# Designing a minibinder against a Thripinae lipid-recognition protein

The target is the MD-2-related lipid-recognition domain-containing protein from Thripinae.

Target sequence: MTAFRFHSIALCVVLACVTYRCSAENATAATPFLSCAEKKDPISVRVGGCTSLPCQLPKGQTASMEVDFEVDQDVEQLDAVVTAYALGVVIDYPLDQKNACFSLTNAECPLDKYEEVTYRLALPVAKTYPSISLAVEIALKDKNKRSMMCYKLNLEVVDAA

Starting binder: NEEESKEIKKEAFQLFLNIIANIDGDDEEKEEIKEAFEKFFKKLKGLEDDEKVKKIWKELIENLKNGDSAADVKELFLEMAKKAQ

Predicted starting complex, target first:
Amino acid sequence: MTAFRFHSIALCVVLACVTYRCSAENATAATPFLSCAEKKDPISVRVGGCTSLPCQLPKGQTASMEVDFEVDQDVEQLDAVVTAYALGVVIDYPLDQKNACFSLTNAECPLDKYEEVTYRLALPVAKTYPSISLAVEIALKDKNKRSMMCYKLNLEVVDAA
Amino acid sequence: NEEESKEIKKEAFQLFLNIIANIDGDDEEKEEIKEAFEKFFKKLKGLEDDEKVKKIWKELIENLKNGDSAADVKELFLEMAKKAQ
């Protein structure tokens, strides 16, 4: 009867994860985001500690966010592209992990159409950054440079409390 | 050495943003610097030689630490754009 006990344990673990996830969503409230022109919006964005724009990003800390999106076509790989708009200039921000497939919390590439996927992004905010307002655009792109989803955030780099 | 290249680029962007945020200059001078930066960056993105790109970024970082005037920073980006050809 070993297989029966194994299935019962696995079912309880799955149920507990779903209920805990629903209960834990109160710890990370949704963040308003801006649409990218002519590109697909995410389902929701959650930046830690941010419920209204601009999000305040303390220097020397890591800004973390999760983004839910729906896959609109089968895709083998997604790359993350972050563009910063600061002080009148456009900067392509180099991510430590450009391959977004390694940053999905609930799926693995390749992705199937209609999957609802969560992408996690961590942006270290260096102590040496100036205290400025900026905007960032975040996109997940396939191998043909098409955006699976794209969103913008208004941010403010602030001194640590 | 892909991780080293990313860190160099991050350092260069941080230095550039600090210079623009803090440099004494009128709006025209700051705009000229931004235009020179955009010209440099566009040329650099067109290069396919990753080691050349990395060397150019390292040289930029070193020179930015020495420049304080708007004119010096503008001239630096124009010189660096020539090296990116």
């Amino acid at each position: 009867m070993t297989a029966f006990r194994f299935h019962s344990i696995a079912l309880c673990v799955v149920l507990a994860c779903v209920t805990y996830r629903c209960s834990a969503e109160n710890a990370t409230a949704a963040t308003p985001f801006l649409s990218c022109a002519e590109k697909k919006d995410p389902i929701s964005v959650r930046v830690g500690g941010c419920t209204s724009l601009p999000c305040q990003l303390p220097k020397g800390q890591t800004a973390s966010m999760e983004v839910d999106f729906e896959v609109d076509q089968d895709v083998e790989q997604l790359d993350a592209v972050v563009t910063a708009y600061a002080l009148g200039v456009v900067i392509d921000y180099p991510l430590d992990q450009k391959n977004a497939c390694f940053s999905l919390t609930n799926a693995e590439c390749p992705l199937d159409k209609y999957e609802e996927v969560t992408y996690r992004l961590a942006l270290p905010v260096a102590k040496t950054y100036p205290s400025i307002s900026l905007a960032v655009e975040i996109a997940l792109k396939d191998k043909n440079k098409r955006s699976m989803m794209c969103y913008k955030l208004n941010l403010e780099v602030v001194d640590a409390a | 050495n892909e991780e080293e290249s990313k860190e160099i680029k991050k350092e260069a962007f941080q230095l550039f943003l600090n210079i623009i945020a803090n440099i004494d200059g009128d709006d025209e001078e700051k705009e000229e610097i931004k235009e020179a930066f955009e010209k440099f960056f566009k040329k650099l993105k067109g290069l396919e030689d990753d080691e050349k790109v990395k060397k150019i970024w390292k040289e930029l970082i070193e020179n930015l630490k020495n420049g304080d005037s708007a004119a010096d920073v503008k001239e630096l980006f124009l010189e660096m754009a020539k090296k990116a050809q």

All structures and binding effects described here are computed predictions rather than measurements.

## 1. Position 21

The first variant mutates A to D at position 21, where the binder's first helix touches target P130. It is predicted to bind more weakly, so the starting design remains the baseline. No reliable pose emerges; a charge may be unwelcome beside the nonpolar proline.

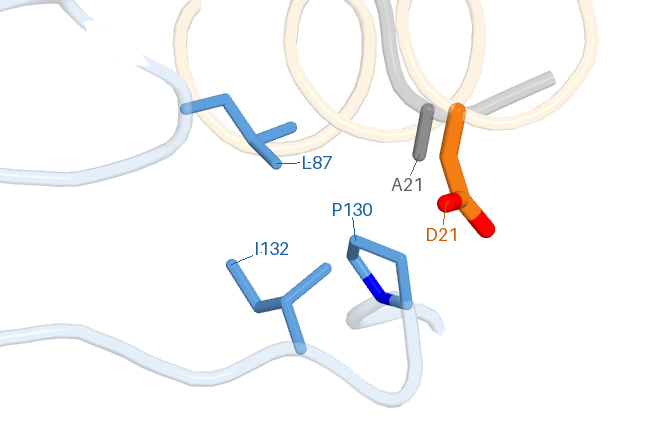
A to D at position 21 near target L87, P130 and I132, with the old side chain gray, the new one orange and target residues blue. In every panel, a dashed line is a polar contact in that particular model; only those that persist from model to model count as bonds in the text.

## 2. Positions 6, 34 and 38

This variant combines K to R at positions 6 and 34 with E to R at position 38. Binder K6 hydrogen-bonds to the target backbone at L95 and D96. On the second helix, K34 bonds to target L87's backbone, and E38 grazes target G88 and V89.

Computed binding goes up sharply, and this becomes the baseline. R6 forms a salt bridge with target D96, R34 adds packing against target G88, and R38 bonds to that glycine's backbone. Arginine's long reach and multiple hydrogen-bond donors plausibly help, though no single mutation can be credited.

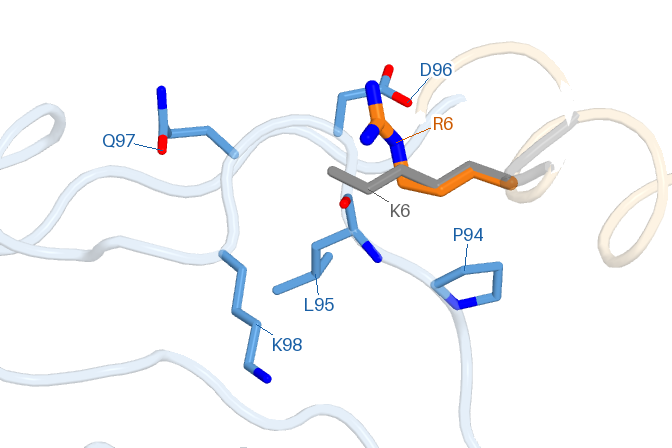
K to R at position 6, near target P94, L95 and D96.

## 3. Positions 4 and 10

Next come E to R at position 4, which has no stable target contact, and K to R at position 10, which touches target Y93 and P94 and pairs with D96. The variant is predicted to bind more tightly, and both mutations carry forward. R10 retains those contacts and adds a hydrogen bond to target P94's backbone, while R4 stays unengaged. That bond may help, but the mutations are not tested separately.

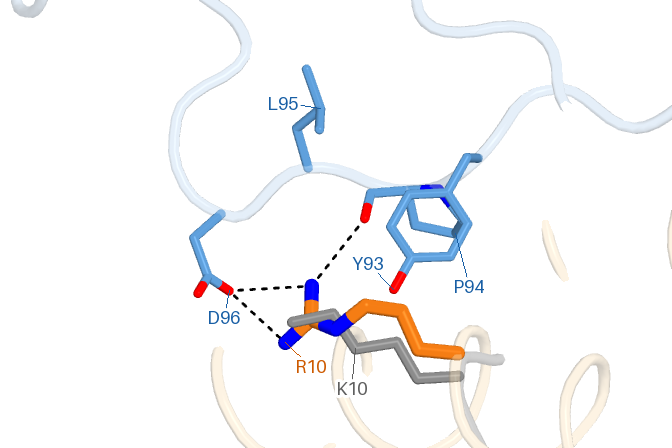
K to R at position 10, near target Y93, P94 and D96.

## 4. Position 18

Binder N18 hydrogen-bonds to target T128's backbone and rests against P130. Mutating N to E at position 18 is predicted to impair binding greatly, so the baseline stands. E18 only brushes those residues, probably because glutamate cannot donate a hydrogen bond as asparagine does.

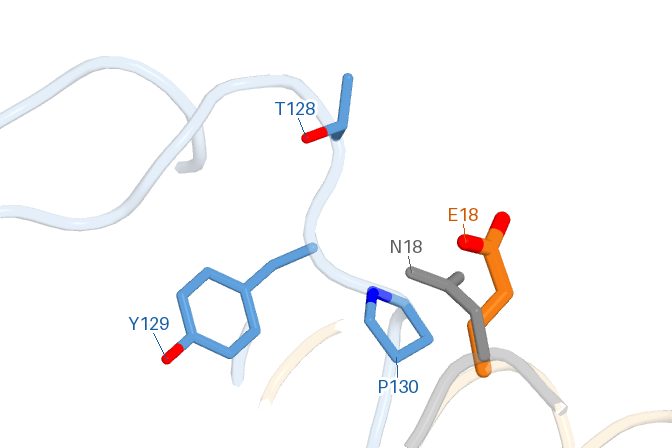
N to E at position 18, near target T128, Y129 and P130.

## 5. Positions 6, 10 and 17

The mutations are R to H at position 6, R to I at position 10 and L to Y at position 17. Both arginines pair with target D96, while binder L17 nestles among target A86, L87, Y129, P130 and I132.

Computed binding drops steeply, and none is kept. The pose is uncertain, but lost positive charge and crowding by tyrosine are both possible causes.

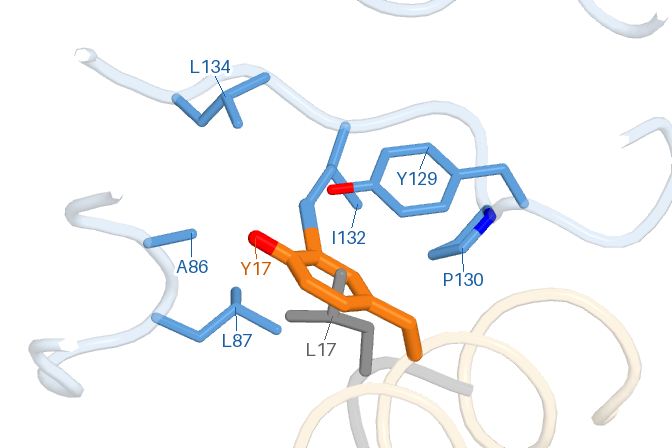
L to Y at position 17, near target A86, L87, Y129, P130 and I132.

## 6. Position 14

Mutating Q to H at position 14 replaces a side chain that hydrogen-bonds to target T128 and touches Y129. The variant is predicted to bind much more weakly and is dropped. H14 bonds to target Y93 instead, suggesting that its rigid ring cannot maintain a valuable link to T128.

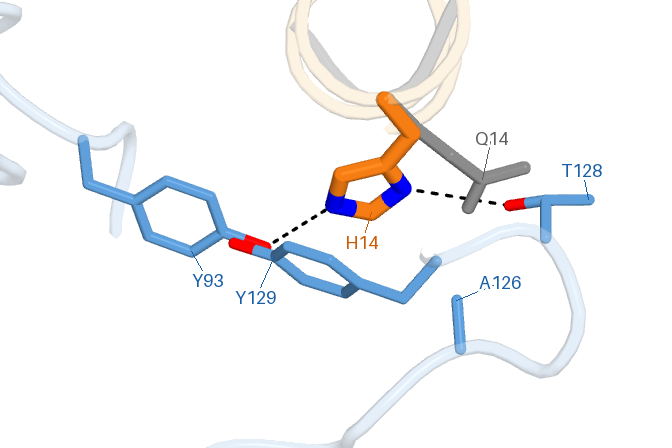
Q to H at position 14, near target Y93, T128 and Y129.

## 7. Positions 34 and 45

Here R to W at position 34 accompanies K to R at position 45. Binder R34 bonds to target L87's backbone, and K45 forms a salt bridge with target D92. Computed binding goes far down, leaving the baseline unchanged. Without a dependable pose, contacts cannot explain the loss, though bulky tryptophan may fit this target loop poorly.

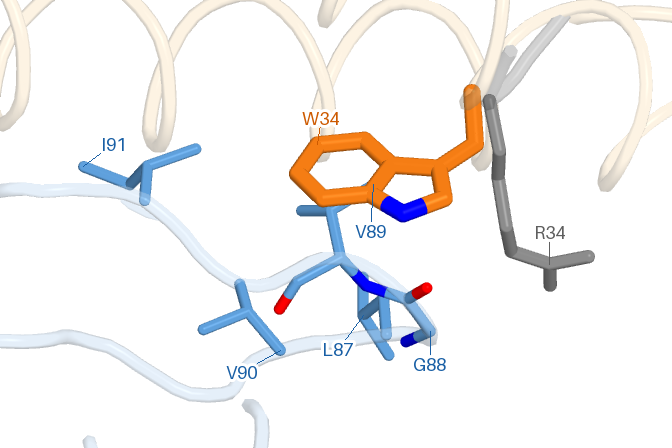
R to W at position 34, laid onto the earlier design's pose near target L87, G88 and V89.

## 8. Position 10

Mutating R to A at position 10 shortens the side chain that engages target Y93, P94 and D96. This is predicted to impair binding severely, so arginine stays. No trustworthy pose results, presumably because alanine cannot replace the combined packing, hydrogen bond and salt bridge.

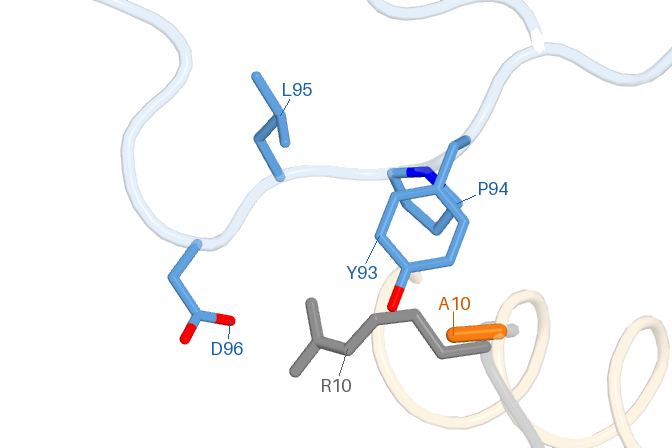
R to A at position 10, near target Y93, P94 and D96.

## 9. Position 14

Binder Q14, which contacts target T128 and Y129, changes again, with Q to E at position 14. Computed binding goes up, and E14 joins the baseline. It preserves the T128 hydrogen bond and adds one to target Y129's backbone. Unlike histidine, glutamate keeps glutamine's shape, and its extra acceptor likely suits a backbone NH.

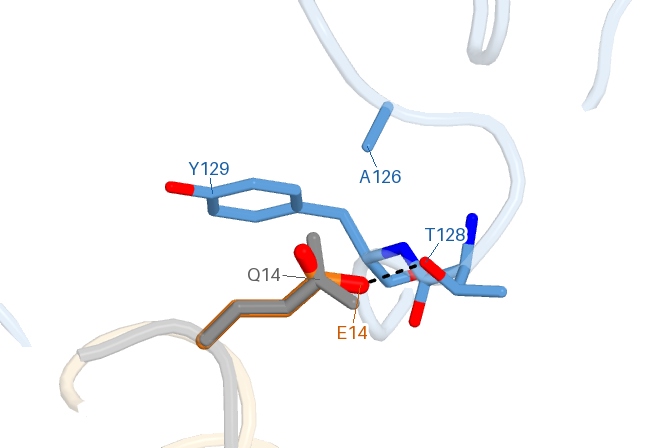
Q to E at position 14, near target A126, T128 and Y129.

## 10. Positions 13, 38 and 41

This variant has F to V at position 13, R to G at position 38 and F to M at position 41. Both phenylalanines touch target I91, with F13 also reaching target A84 and Y93. Binder R38 bonds to target G88's backbone.

It is predicted to bind far more weakly and is set aside. V13 retains only I91, while binder G38 and M41 make no lasting contact. Lost packing and the missing bond probably share the blame.

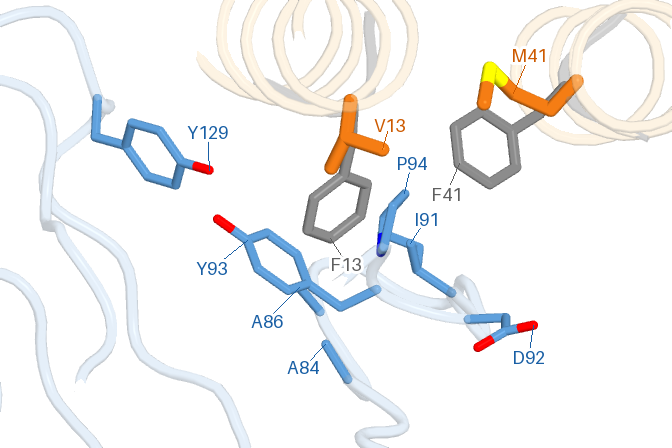
F to V at position 13 and F to M at position 41, near target A84, I91 and Y93.

## 11. Positions 9 and 34

Now K to I at position 9 is paired with R to T at position 34. Binder K9 skims target P94, while R34 contacts target L87, G88 and V89. Computed binding falls markedly, and the baseline holds.

I9 packs against P94, but T34 reaches only V89, and binder R10 and R38 also lose their bonds to the target backbone. Threonine may be too short here, although this pair alone cannot establish that.

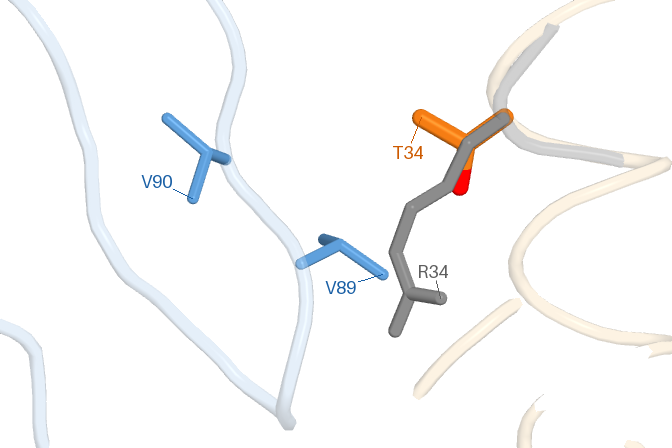
R to T at position 34 near target V89 and V90, with the old binder laid onto the new pose.

## 12. Position 1

Mutating N to M at position 1 alters the binder's tip, which has no steady partner on the target. Predicted binding is much weaker, so N1 stays. M1 likewise makes no stable contact, yet the pose shifts and binder R10 loses target Y93 and P94. Local contacts do not explain the shift.

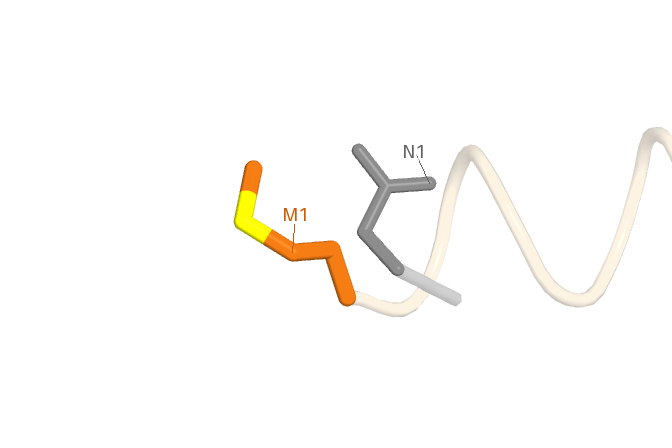
N to M at position 1, with no target residue close enough to draw.

## 13. Position 9

This time K to I at position 9, at the fringe of target P94, comes alone. It is predicted to improve binding and enters the baseline. I9 and binder R6 now both pack against P94, whose ring likely favors isoleucine's nonpolar surface. This points to T34 as the liability in variant 11.

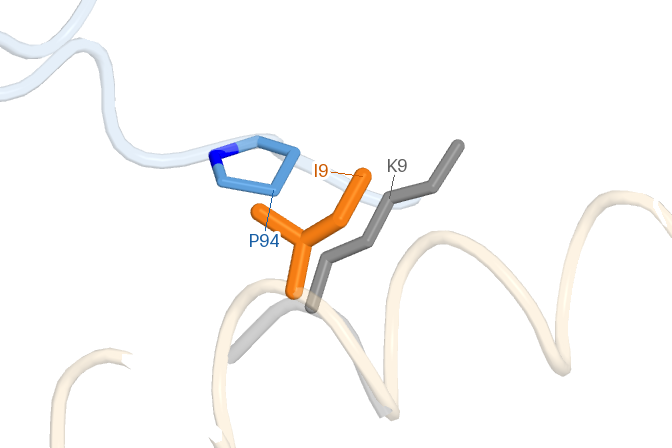
K to I at position 9, near target P94.

## 14. Position 13

Binder F13 now spans target A84, A86, I91 and Y93. With F to I at position 13, computed binding goes down substantially, and phenylalanine is retained. I13 touches only I91; like valine, it seems too small to cover this hydrophobic patch.

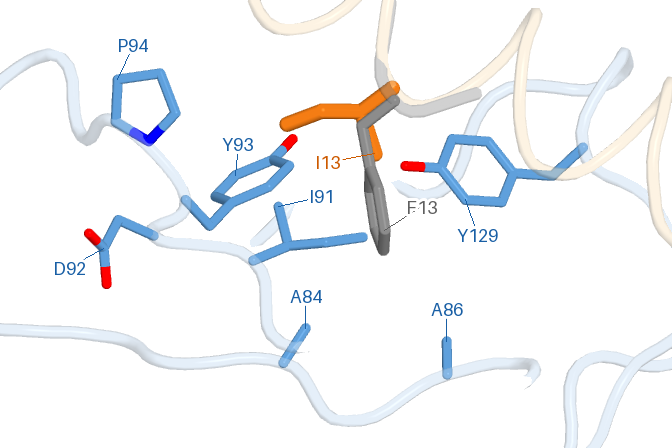
F to I at position 13, near target A84, A86, I91 and Y93.

## 15. Position 20

Binder I20 lies against target L87. Mutating I to Y at position 20 is predicted to impair binding strongly, and the change is discarded. Y20 still touches L87, but binder R34 loses its bond there and L17 loses target A86. The larger ring may disturb its neighbors' fit.

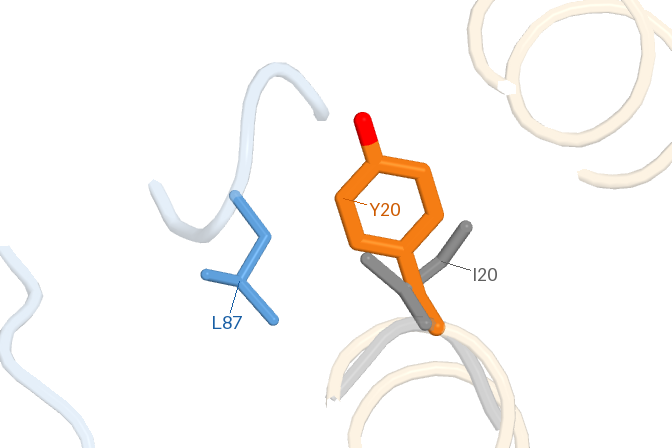
I to Y at position 20, near target L87.

## 16. Positions 13 and 21

This variant joins F to I at position 13, over the patch around target I91, with A to D at position 21, lightly touching target L87, P130 and I132. It is predicted to bind much more weakly, and neither mutation is kept. I13 touches target I91 and Y93 but misses both alanines, while D21 packs against P130. Each mutation was unfavorable alone, and neither appears to rescue the other.

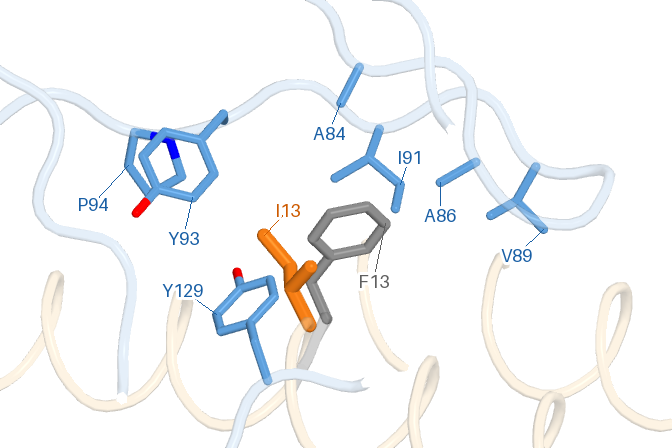
F to I at position 13, with target A84, A86, V89, I91 and Y93.

## 17. Positions 6, 21 and 37

The mutations are R to L at position 6, A to L at position 21 and F to W at position 37. Binder R6 pairs with target D96, A21 grazes the region around target P130, and F37 brushes target V89 and I91.

Computed binding goes down sharply, so the baseline remains. L21 and W37 pack more fully, but L6 has no salt bridge, and binder K45 loses its bridge to target D92. Added packing apparently cannot offset those losses.

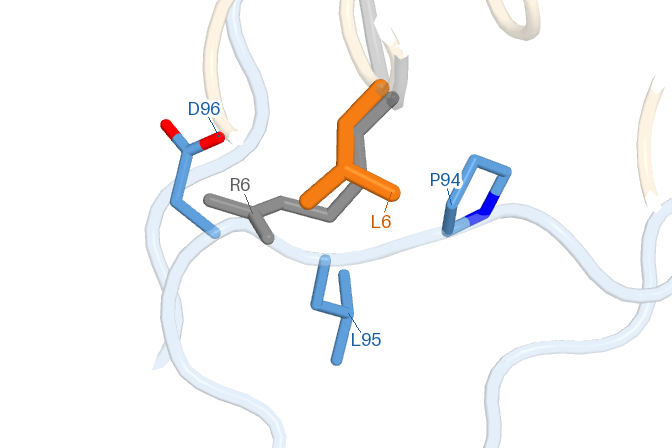
R to L at position 6, near target P94, L95 and D96.

## What this target wants

The best design is variant 13, predicted to bind far more tightly than the start. It carries R4, R6, I9, R10, E14, R34 and R38.

Final binder: NEERSREIIREAFELFLNIIANIDGDDEEKEEIREAFRKFFKKLKGLEDDEKVKKIWKELIENLKNGDSAADVKELFLEMAKKAQ

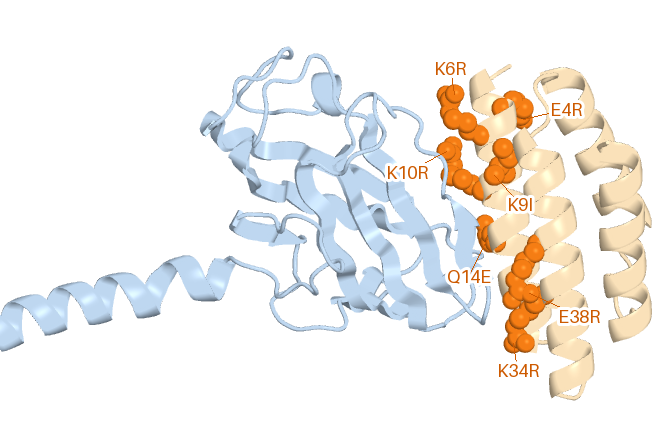
The final complex, with the target pale blue, the binder pale orange and side chains that differ from the start as orange spheres.

The predictions favor a hydrophobic center on the binder's first helix: aromatic F13 over target A84, A86, I91 and Y93, aliphatic L17 and I20 around target L87, and I9 against target P94.

Around that center they favor well-placed polar groups. Binder R6 and R10 pair with target D96, and K45 with target D92. An acceptor at position 14 and an amide at position 18 engage the target's T128 loop, while arginines at positions 34 and 38 reach the backbone of target L87 and G88.

They disfavor shrinking binder R10 or F13, and placing histidine at 14, glutamate at 18, tyrosine at 20, aspartate at 21 or threonine at 34. Methionine at position 1 is also disfavored, for reasons that remain unclear.